Scientist: A proline, held between cysteines in a loop, is the landmark of this site on the CpXC domain-containing protein of Formosa maritima. The target sequence is: MVKKRITKLETMSKSIIIDFTCPICNNSEKMILFTSVTAPKSQNLKEKLLNNELNMFNCTTCKSSCKIEVPILYHDINKQFAIWYSMNKSFVPAPPLNRHYLFNAKVVNDLQILKMEILLLENQILTIENKPKDEL

Our starting binder is a nanobody: DVQLQASGGGSVQAGGSLRLSCVASQNILSLKEIGWYRQVPGSQRERVALIQPFFSAIAGSVEGRFTISRDNAKNSIYLQMNNLKPEDSAVYYCRAEYGGDYWGQGTQVTVSS

The two are predicted to dock like this:
Amino acid sequence: MVKKRITKLETMSKSIIIDFTCPICNNSEKMILFTSVTAPKSQNLKEKLLNNELNMFNCTTCKSSCKIEVPILYHDINKQFAIWYSMNKSFVPAPPLNRHYLFNAKVVNDLQILKMEILLLENQILTIENKPKDEL
Amino acid sequence: DVQLQASGGGSVQAGGSLRLSCVASQNILSLKEIGWYRQVPGSQRERVALIQPFFSAIAGSVEGRFTISRDNAKNSIYLQMNNLKPEDSAVYYCRAEYGGDYWGQGTQVTVSS
């Protein structure tokens, strides 16, 4: 039974449920690990991603905090762009997906650059649509 | 096969700050894990903070006061220790995992009241 309120009907954000073992005390708990954030329907996950709060584990036993730094695919279905976010500069995306814009997704390694790239791509589509026909 | 050189320890008053550095003999991104442990004489080594390619963690006993970071160009990691308390006094060790465990020489941190 899929129990996440980020349902497949309204969003296309991908997640898995993992058994996570706290690296400090070795206690294990289940957590949801997101591997993609899909706009526009996943606004709350977008906010968590950009605030560096996505995939945070807080151990109930030892109170340690763990930031799980998985590559995250930011995917805007309506504007048809995608950006990989990974803090690991050696990250190479898995073999290309079938969609051409996912194949060409840029990899960024910094959260502020991710914010900037999302803004630019959202505005670039609008700018291209409104580009003047006369270029004086 | 990984060599680690830790530095930055010293004596400080409670509430003070210190920054530990650890230089690895190879690229940090090639390691499975690198981080900081500490040990008080007569006790087992305690994990303080660590970095892996896909995850980082900081122990609850130092959460909010210590921060781990890395500089891949310098093959280095750092432990920024703020608001130090006497119970933080220990020998601090840099440890890496790369097909086995590799330990640096310890650096003493002493926090006085």
């Amino acid at each position: 039974m899929v129990k996440k309120r980020i349902t497949k009907l309204e969003t296309m954000s991908k997640s898995i449920i993992i058994d996570f073992t706290c690296p400090i005390c070795n206690n294990s708990e289940k957590m949801i690990l997101f591997t993609s954030v899909t706009a526009p329907k996943s606004q709350n996950l977008k906010e968590k991603l950009l605030n560096n709060e996505l995939n945070m584990f807080n151990c109930t036993t030892c109170k340690s905090s763990c930031k799980i730094e998985v590559p995250i695919l930011y995917h805007d279905i309506n504007k048809q762009f995608a950006i990989w976010y990974s803090m690991n500069k050696s990250f190479v995306p898995a073999p290309p997906l079938n969609r051409h814009y996912l194949f060409n997704a840029k990899v960024v390694n910094d959260l502020q650059i991710l914010k900037m790239e999302i803004l630019l791509l959202e505005n670039q589509i609008l700018t291209i649509e409104n580009k003047p026909k006369d270029e004086l | 096969d990984v060599q680690l050189q830790a530095s930055g320890g010293g004596s400080v008053q409670a509430g003070g700050s210190l920054r530990l550095s650890c230089v690895a003999s190879q690229n940090i991104l090639s390691l499975k894990e690198i981080g900081w442990y500490r040990q008080v004489p007569g006790s087992q080594r305690e994990r303080v903070a660590l970095i892996q390619p896909f995850f980082s963690a900081i122990a609850g006993s130092v959460e909010g006061r210590f921060t781990i970071s890395r500089d891949n160009a310098k093959n280095s990691i750092y432990l920024q220790m703020n608001n130090l308390k006497p119970e933080d006094s220990a020998v601090y060790y840099c440890r890496a995992e790369y097909g086995g465990d590799y330990w640096g020489q310890g650096t003493q941190v002493t926090v006085s009241s």

Numbering runs sequentially along each chain, with no antibody scheme. How do the two meet?

Colleague: The structures are predictions, and every verdict on binding is computed from them, not measured. The binder's CDR2 lies along a target strand, with F54, S56 and I58 making backbone hydrogen bonds to the target's E69, K67 and S65. Binder F55 rests against that proline, P23, and the target's F20 and I68. From the framework, R47 reaches the target's P23 and I24, G60 bonds to S64, and E63 to S65. Each mutant is compared with its parent, the best design so far.

Scientist: Binder L50 grazes the target's P23, and F54 leans on E69. What is the net effect of L50M with F54Y?

Colleague: No net effect on binding is predicted, so the parent stays. M50 settles against P23, while Y54 keeps the backbone bond and also hydrogen-bonds to the target's N88. The added contacts bring no evident benefit.

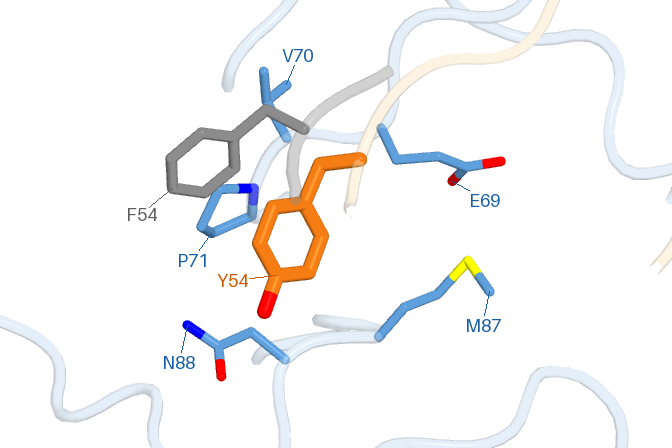
Binder F54Y near target E69 and N88, with the old side chain gray, the new one orange and target residues blue. These views use one predicted model apiece and draw its polar contacts as dashes; the text follows the consensus of the predictions, so the two can differ.

Scientist: Binder P53 has no steady contact, F54 pairs with E69, and A57 touches the target's C66. Is binding lost with P53K, F54E and A57V?

Colleague: Yes, predicted binding declines, and the mutant finds no reliable pose. Glutamate beside E69 could be repelled, or valine could crowd C66, but the causes can't be separated.

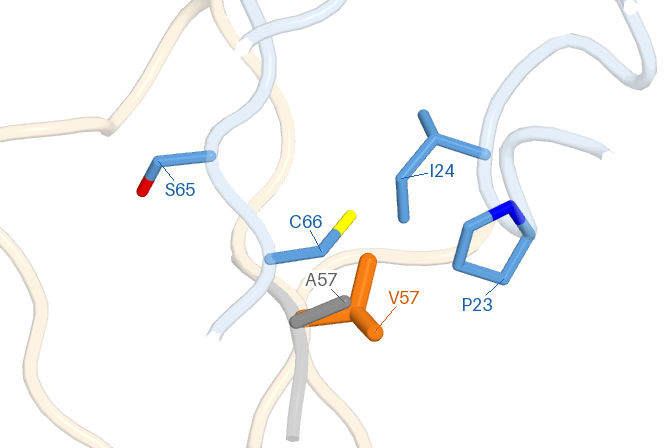
A57V laid onto the parent's pose, near target P23, I24 and C66.

Scientist: S56 pairs with the target's K67, and A59 brushes I24 and S64. Rate S56D with A59L: helps, hurts or neutral?

Colleague: It hurts in the model, leaving the binder's placement uncertain. Aspartate might seem to suit K67, but E69 is also close, and aspartate generally favors strands poorly. Leucine's bulk is another possible cause.

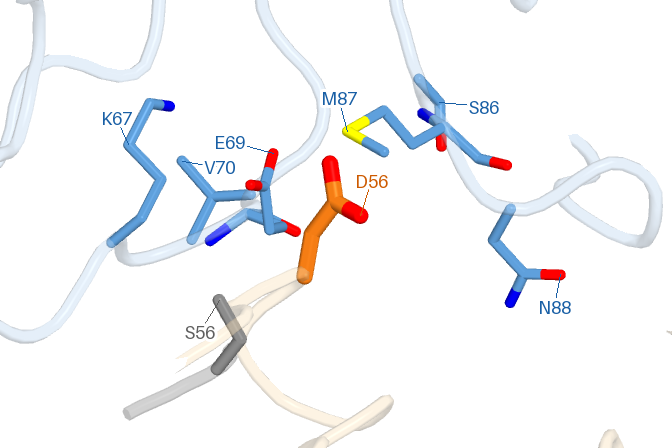
S56D laid onto the parent's pose, near target K67 and E69.

Scientist: F55 covers the target's F20, P23 and I68, and A57 meets C66. Is the binder improved by F55M and A57K?

Colleague: It appears not; predicted binding worsens, with no settled pose. A long, charged lysine may fit badly on this nonpolar patch, though methionine could contribute.

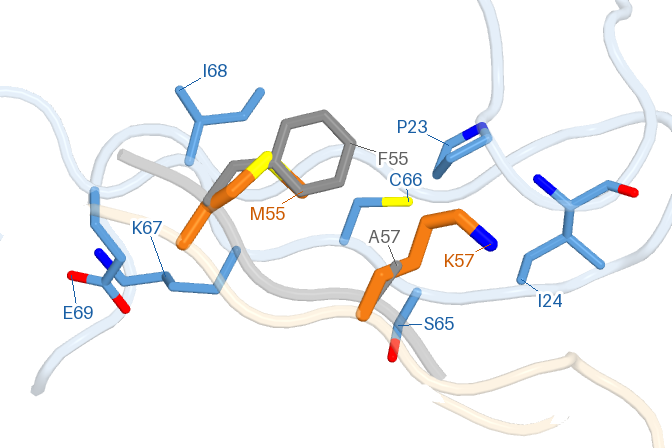
F55M and A57K laid onto the parent's pose, near target P23, C66 and I68.

Scientist: F54 and I58 pair with the target's E69 and S65. Does F54Y with I58F strengthen binding?

Colleague: No, it's predicted to weaken, and the docking becomes unreliable. Y54 was tolerated earlier, so suspicion falls on the ring at 58.

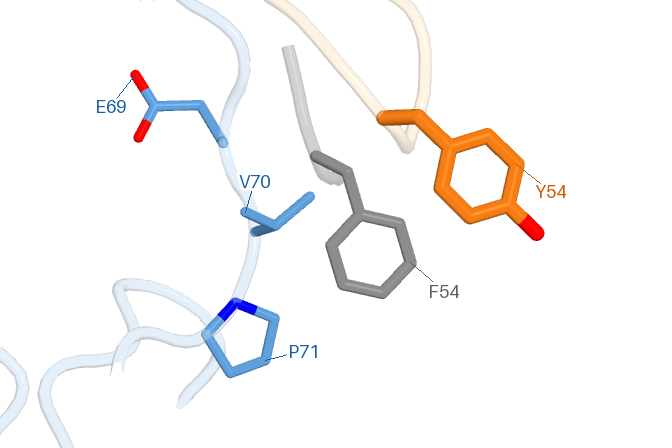
F54Y beside target E69, V70 and P71.

Scientist: Again F54 lies against E69 and A57 against C66. What is the net effect of F54W with A57S?

Colleague: Essentially none is predicted. W54 holds the backbone bond without leaning on E69, and S57 touches the target's P23, I24 and C66. Serine is probably small enough to fit there.

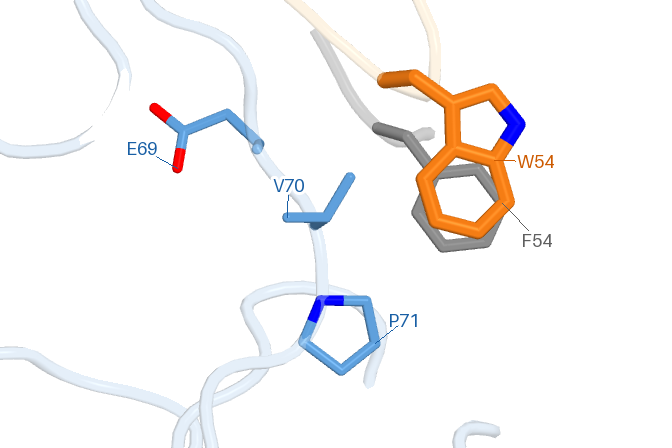
F54W beside target E69, V70 and P71.

Scientist: L29, in CDR1, skims the target's N88; F54 pairs with E69, and F55 covers F20, P23 and I68. Is binding lost with L29H, F54H and F55D?

Colleague: Yes, it's expected to decline, and no clear pose emerges. Burying aspartate against hydrophobic residues is the likeliest cost, although the histidines aren't tested separately.

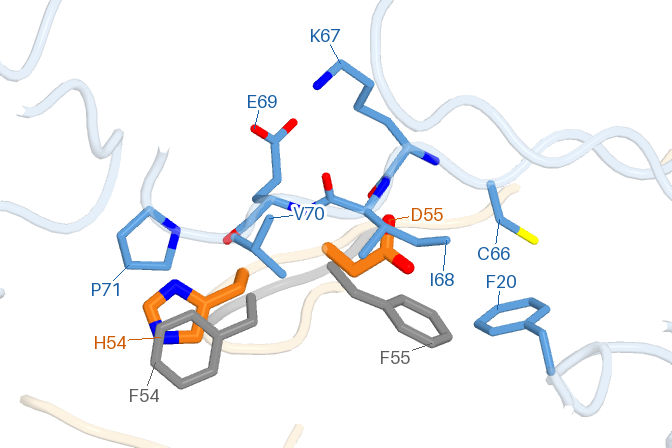
F55D and F54H laid onto the parent's pose, near target F20, I68 and E69.

Scientist: With L29 just reaching N88 and S56 bonded to K67, how do you rate L29F with S56G?

Colleague: It hurts predicted binding, and the pose is doubtful. Glycine can make the same backbone bond, but its flexibility may loosen the strand. The ring at 29 could also interfere.

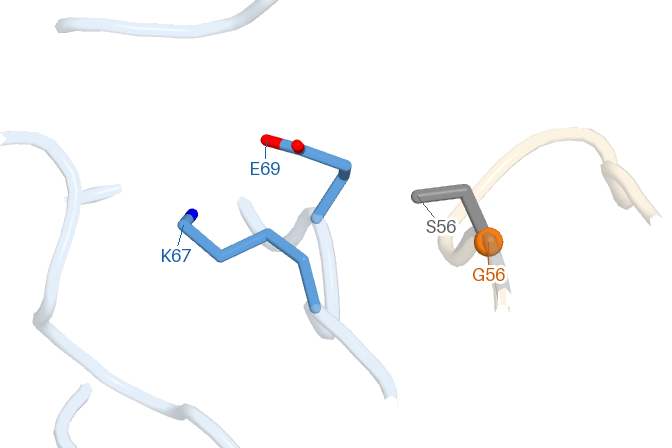
S56G beside target K67 and E69.

Scientist: F54 contacts E69, A57 contacts C66, and A59 lightly meets I24 and S64. Is the binder improved by F54L, A57N and A59V?

Colleague: Apparently not; modelled binding worsens, without a dependable pose. Both alanines grow, so crowding is plausible, but leucine may share the blame.

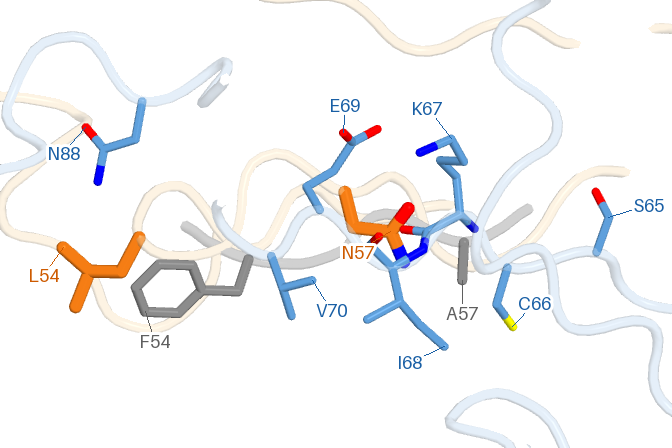
F54L and A57N laid onto the parent's pose, near target C66 and E69.

Scientist: P53 makes no lasting contact, while F54 and S56 pair with E69 and K67. Do P53F, F54L and S56N strengthen binding?

Colleague: No, the prediction is weaker binding and an unresolved pose. Removing proline may reshape CDR2, and asparagine tends to disfavor strands.

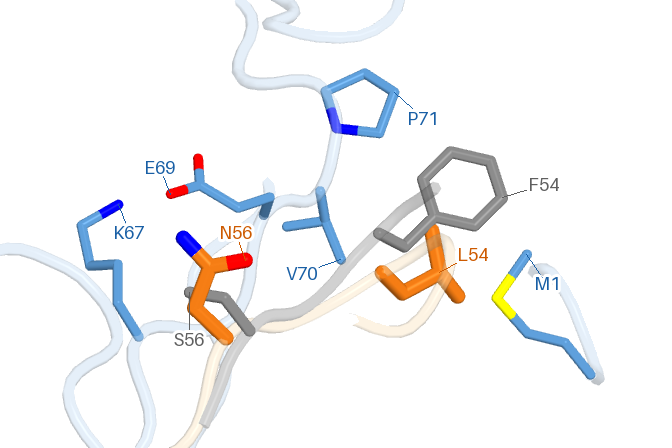
F54L and S56N near target K67, E69 and V70.

Scientist: Back to L29, at the fringe by N88, and S56, opposite K67. What is the net effect of L29A with S56T?

Colleague: A net gain in predicted binding, and this mutant becomes the parent. A29 has no steady contact, T56 keeps the bond to K67, and binder L50 now rests on I24. Threonine branches at its beta carbon, which favors strands, so it may steady the pairing. Neither substitution can be credited alone.

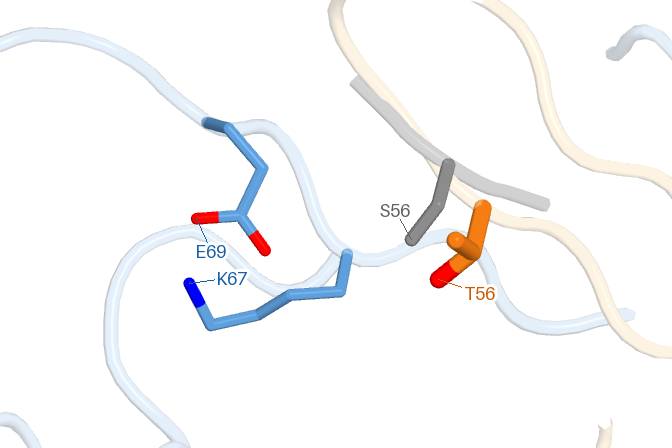
S56T beside target K67 and E69.

Scientist: L50 now sits on P23 and I24, and F54 still bonds to E69. Is binding lost with L50A and F54L?

Colleague: Yes, it declines in the model, and the placement is unsure. Alanine may be too short to cover the target's loop, though L54 again confounds the result.

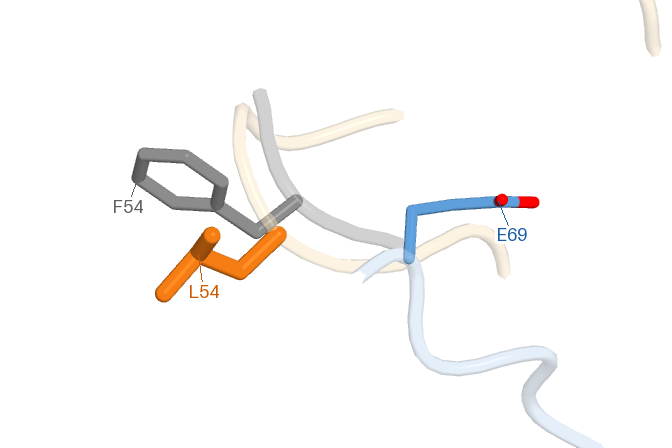
F54L beside target E69.

Scientist: F55 contacts F20, P23, C66 and I68; A57 contacts I24 and C66; I58 pairs with S65. Rate F55S, A57F and I58T.

Colleague: They hurt predicted binding badly, leaving no credible pose. Serine gives up hydrophobic cover while phenylalanine probably overfills the space at 57. Threonine's share is unknown.

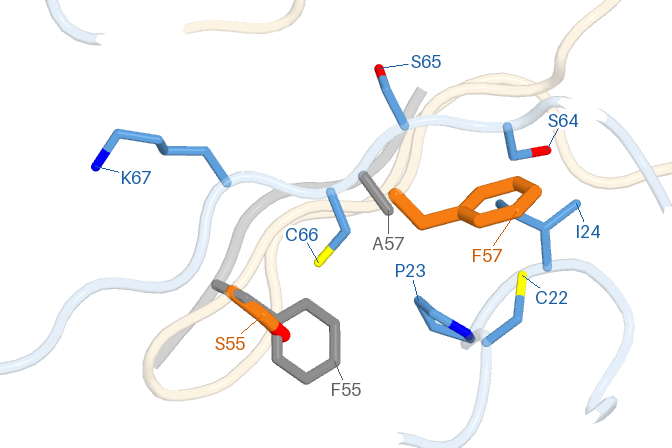
F55S and A57F laid onto the parent's pose, near target P23, I24 and C66.

Scientist: F54 and I58 hold the target's E69 and S65 through the backbone. Is the binder improved by F54I with I58L?

Colleague: It appears not; predicted binding worsens. Yet both bonds survive, and L58 adds one to the target's S64. The contacts don't explain the decline.

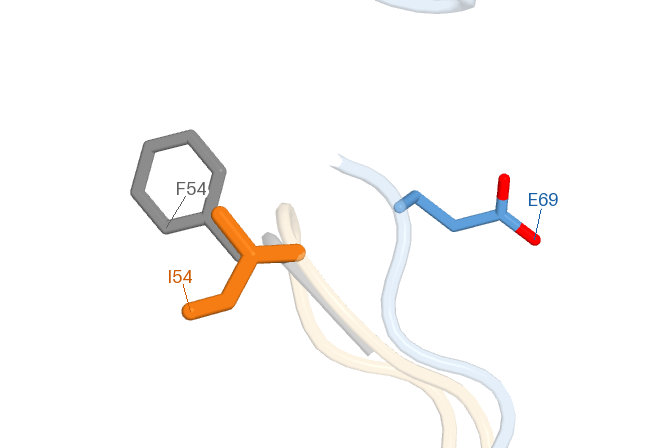
F54I beside target E69.

Scientist: Take those same pairing residues, plus F55 on the patch around F20. Do F54L, F55Y and I58F strengthen binding?

Colleague: No, it's predicted to be far weaker, with no trustworthy pose. Tyrosine's hydroxyl may sit poorly in the patch, and both L54 and F58 have appeared in weaker mutants before.

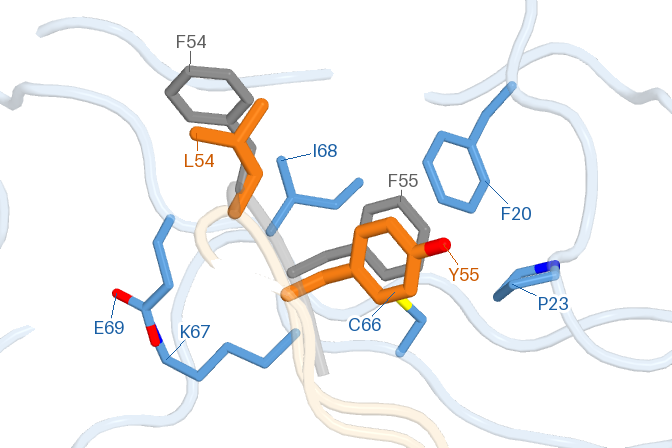
F55Y and F54L near target F20, P23, I68 and E69.

Scientist: L50 covers P23 and I24, and F55 spans F20, P23, C66 and I68. What is the net effect of L50P with F55V?

Colleague: A predicted net gain, making this the new parent. P50 keeps the loop contacts, V55 touches only F20, and binder Q52 now meets P23. A compact, strand-favoring valine may let CDR2 seat better, though the substitutions act together here.

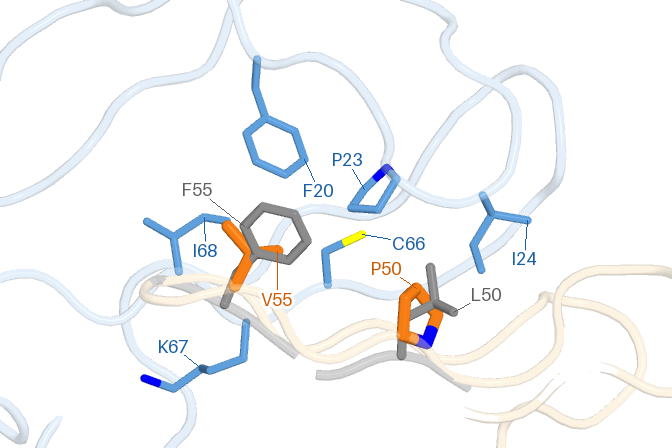
F55V and L50P near target F20, P23 and I24.

Scientist: V55 touches F20, while F54 and I58 pair with E69 and S65. Is binding lost with F54L, V55I and I58Y?

Colleague: Yes, predicted binding falls sharply, and the pose is no longer convincing. Isoleucine is a modest change, so L54 and another ring at 58 seem likelier causes.

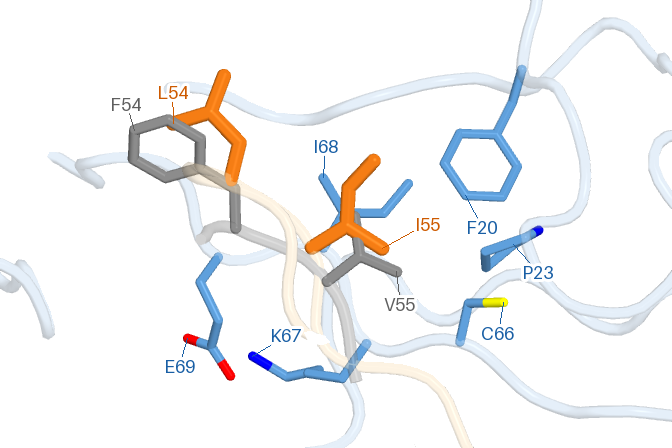
V55I and F54L near target F20, I68 and E69.

Scientist: Binder S30 has no steady contact, P50 rests on P23 and I24, and F54 bonds to E69. Rate S30T, P50L and F54I.

Colleague: They help, by prediction, and are kept. T30 makes no lasting contact, L50 covers the same loop, and I54 keeps the bond to E69, while R47 loses its bond to the P23 backbone. The contacts offer no clear reason for the gain. Isoleucine may suit the strand, but it also appeared in the weaker I58L mutant, so any benefit could depend on its companions.

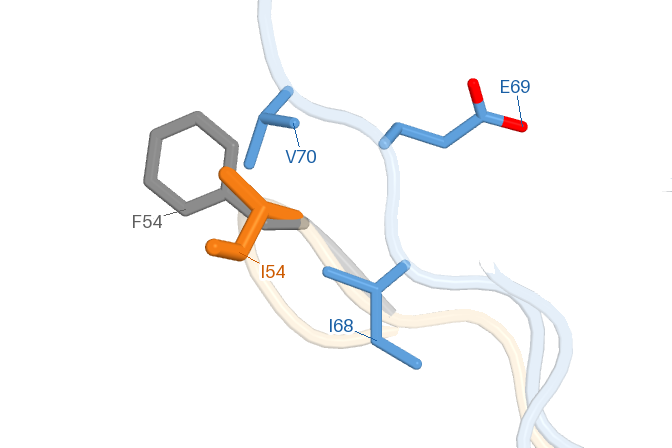
F54I beside target I68, E69 and V70.

Scientist: Which design is best overall?

Colleague: That last mutant, predicted to bind far better than the start, with a confident interface. It carries L29A, S30T, F54I, F55V and S56T, with leucine restored at 50: DVQLQASGGGSVQAGGSLRLSCVASQNIATLKEIGWYRQVPGSQRERVALIQPIVTAIAGSVEGRFTISRDNAKNSIYLQMNNLKPEDSAVYYCRAEYGGDYWGQGTQVTVSS

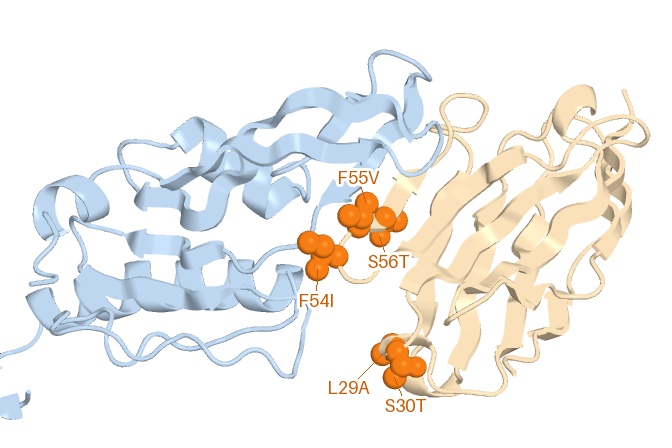
The whole final complex, target pale blue and binder pale orange, with side chains that differ from the start as orange spheres.

Scientist: So what does this target want from a binder?

Colleague: The predictions favor a strand that pairs with its own: binder 54, 56 and 58 against the target's E69, K67 and S65, with G60 bonding to S64. The best design uses beta-branched residues throughout that stretch, apart from 57: I54, V55, T56 and I58. Position 54 also tolerates aromatics, and 55 suits a compact hydrophobic side chain against F20.

They also favor covering the target's P23 and I24 with binder R47, L50, Q52, A57 and A59. Proline can serve at 50, and 57 seems to need something as small as alanine or serine.

Avoid larger residues at 57 or 59, rings at 58, leucine at 54, charged or polar residues at 55, glycine, aspartate or asparagine at 56, and replacing P53. These appear only in mutants predicted to bind worse, but always alongside other substitutions, so each warning remains an inference.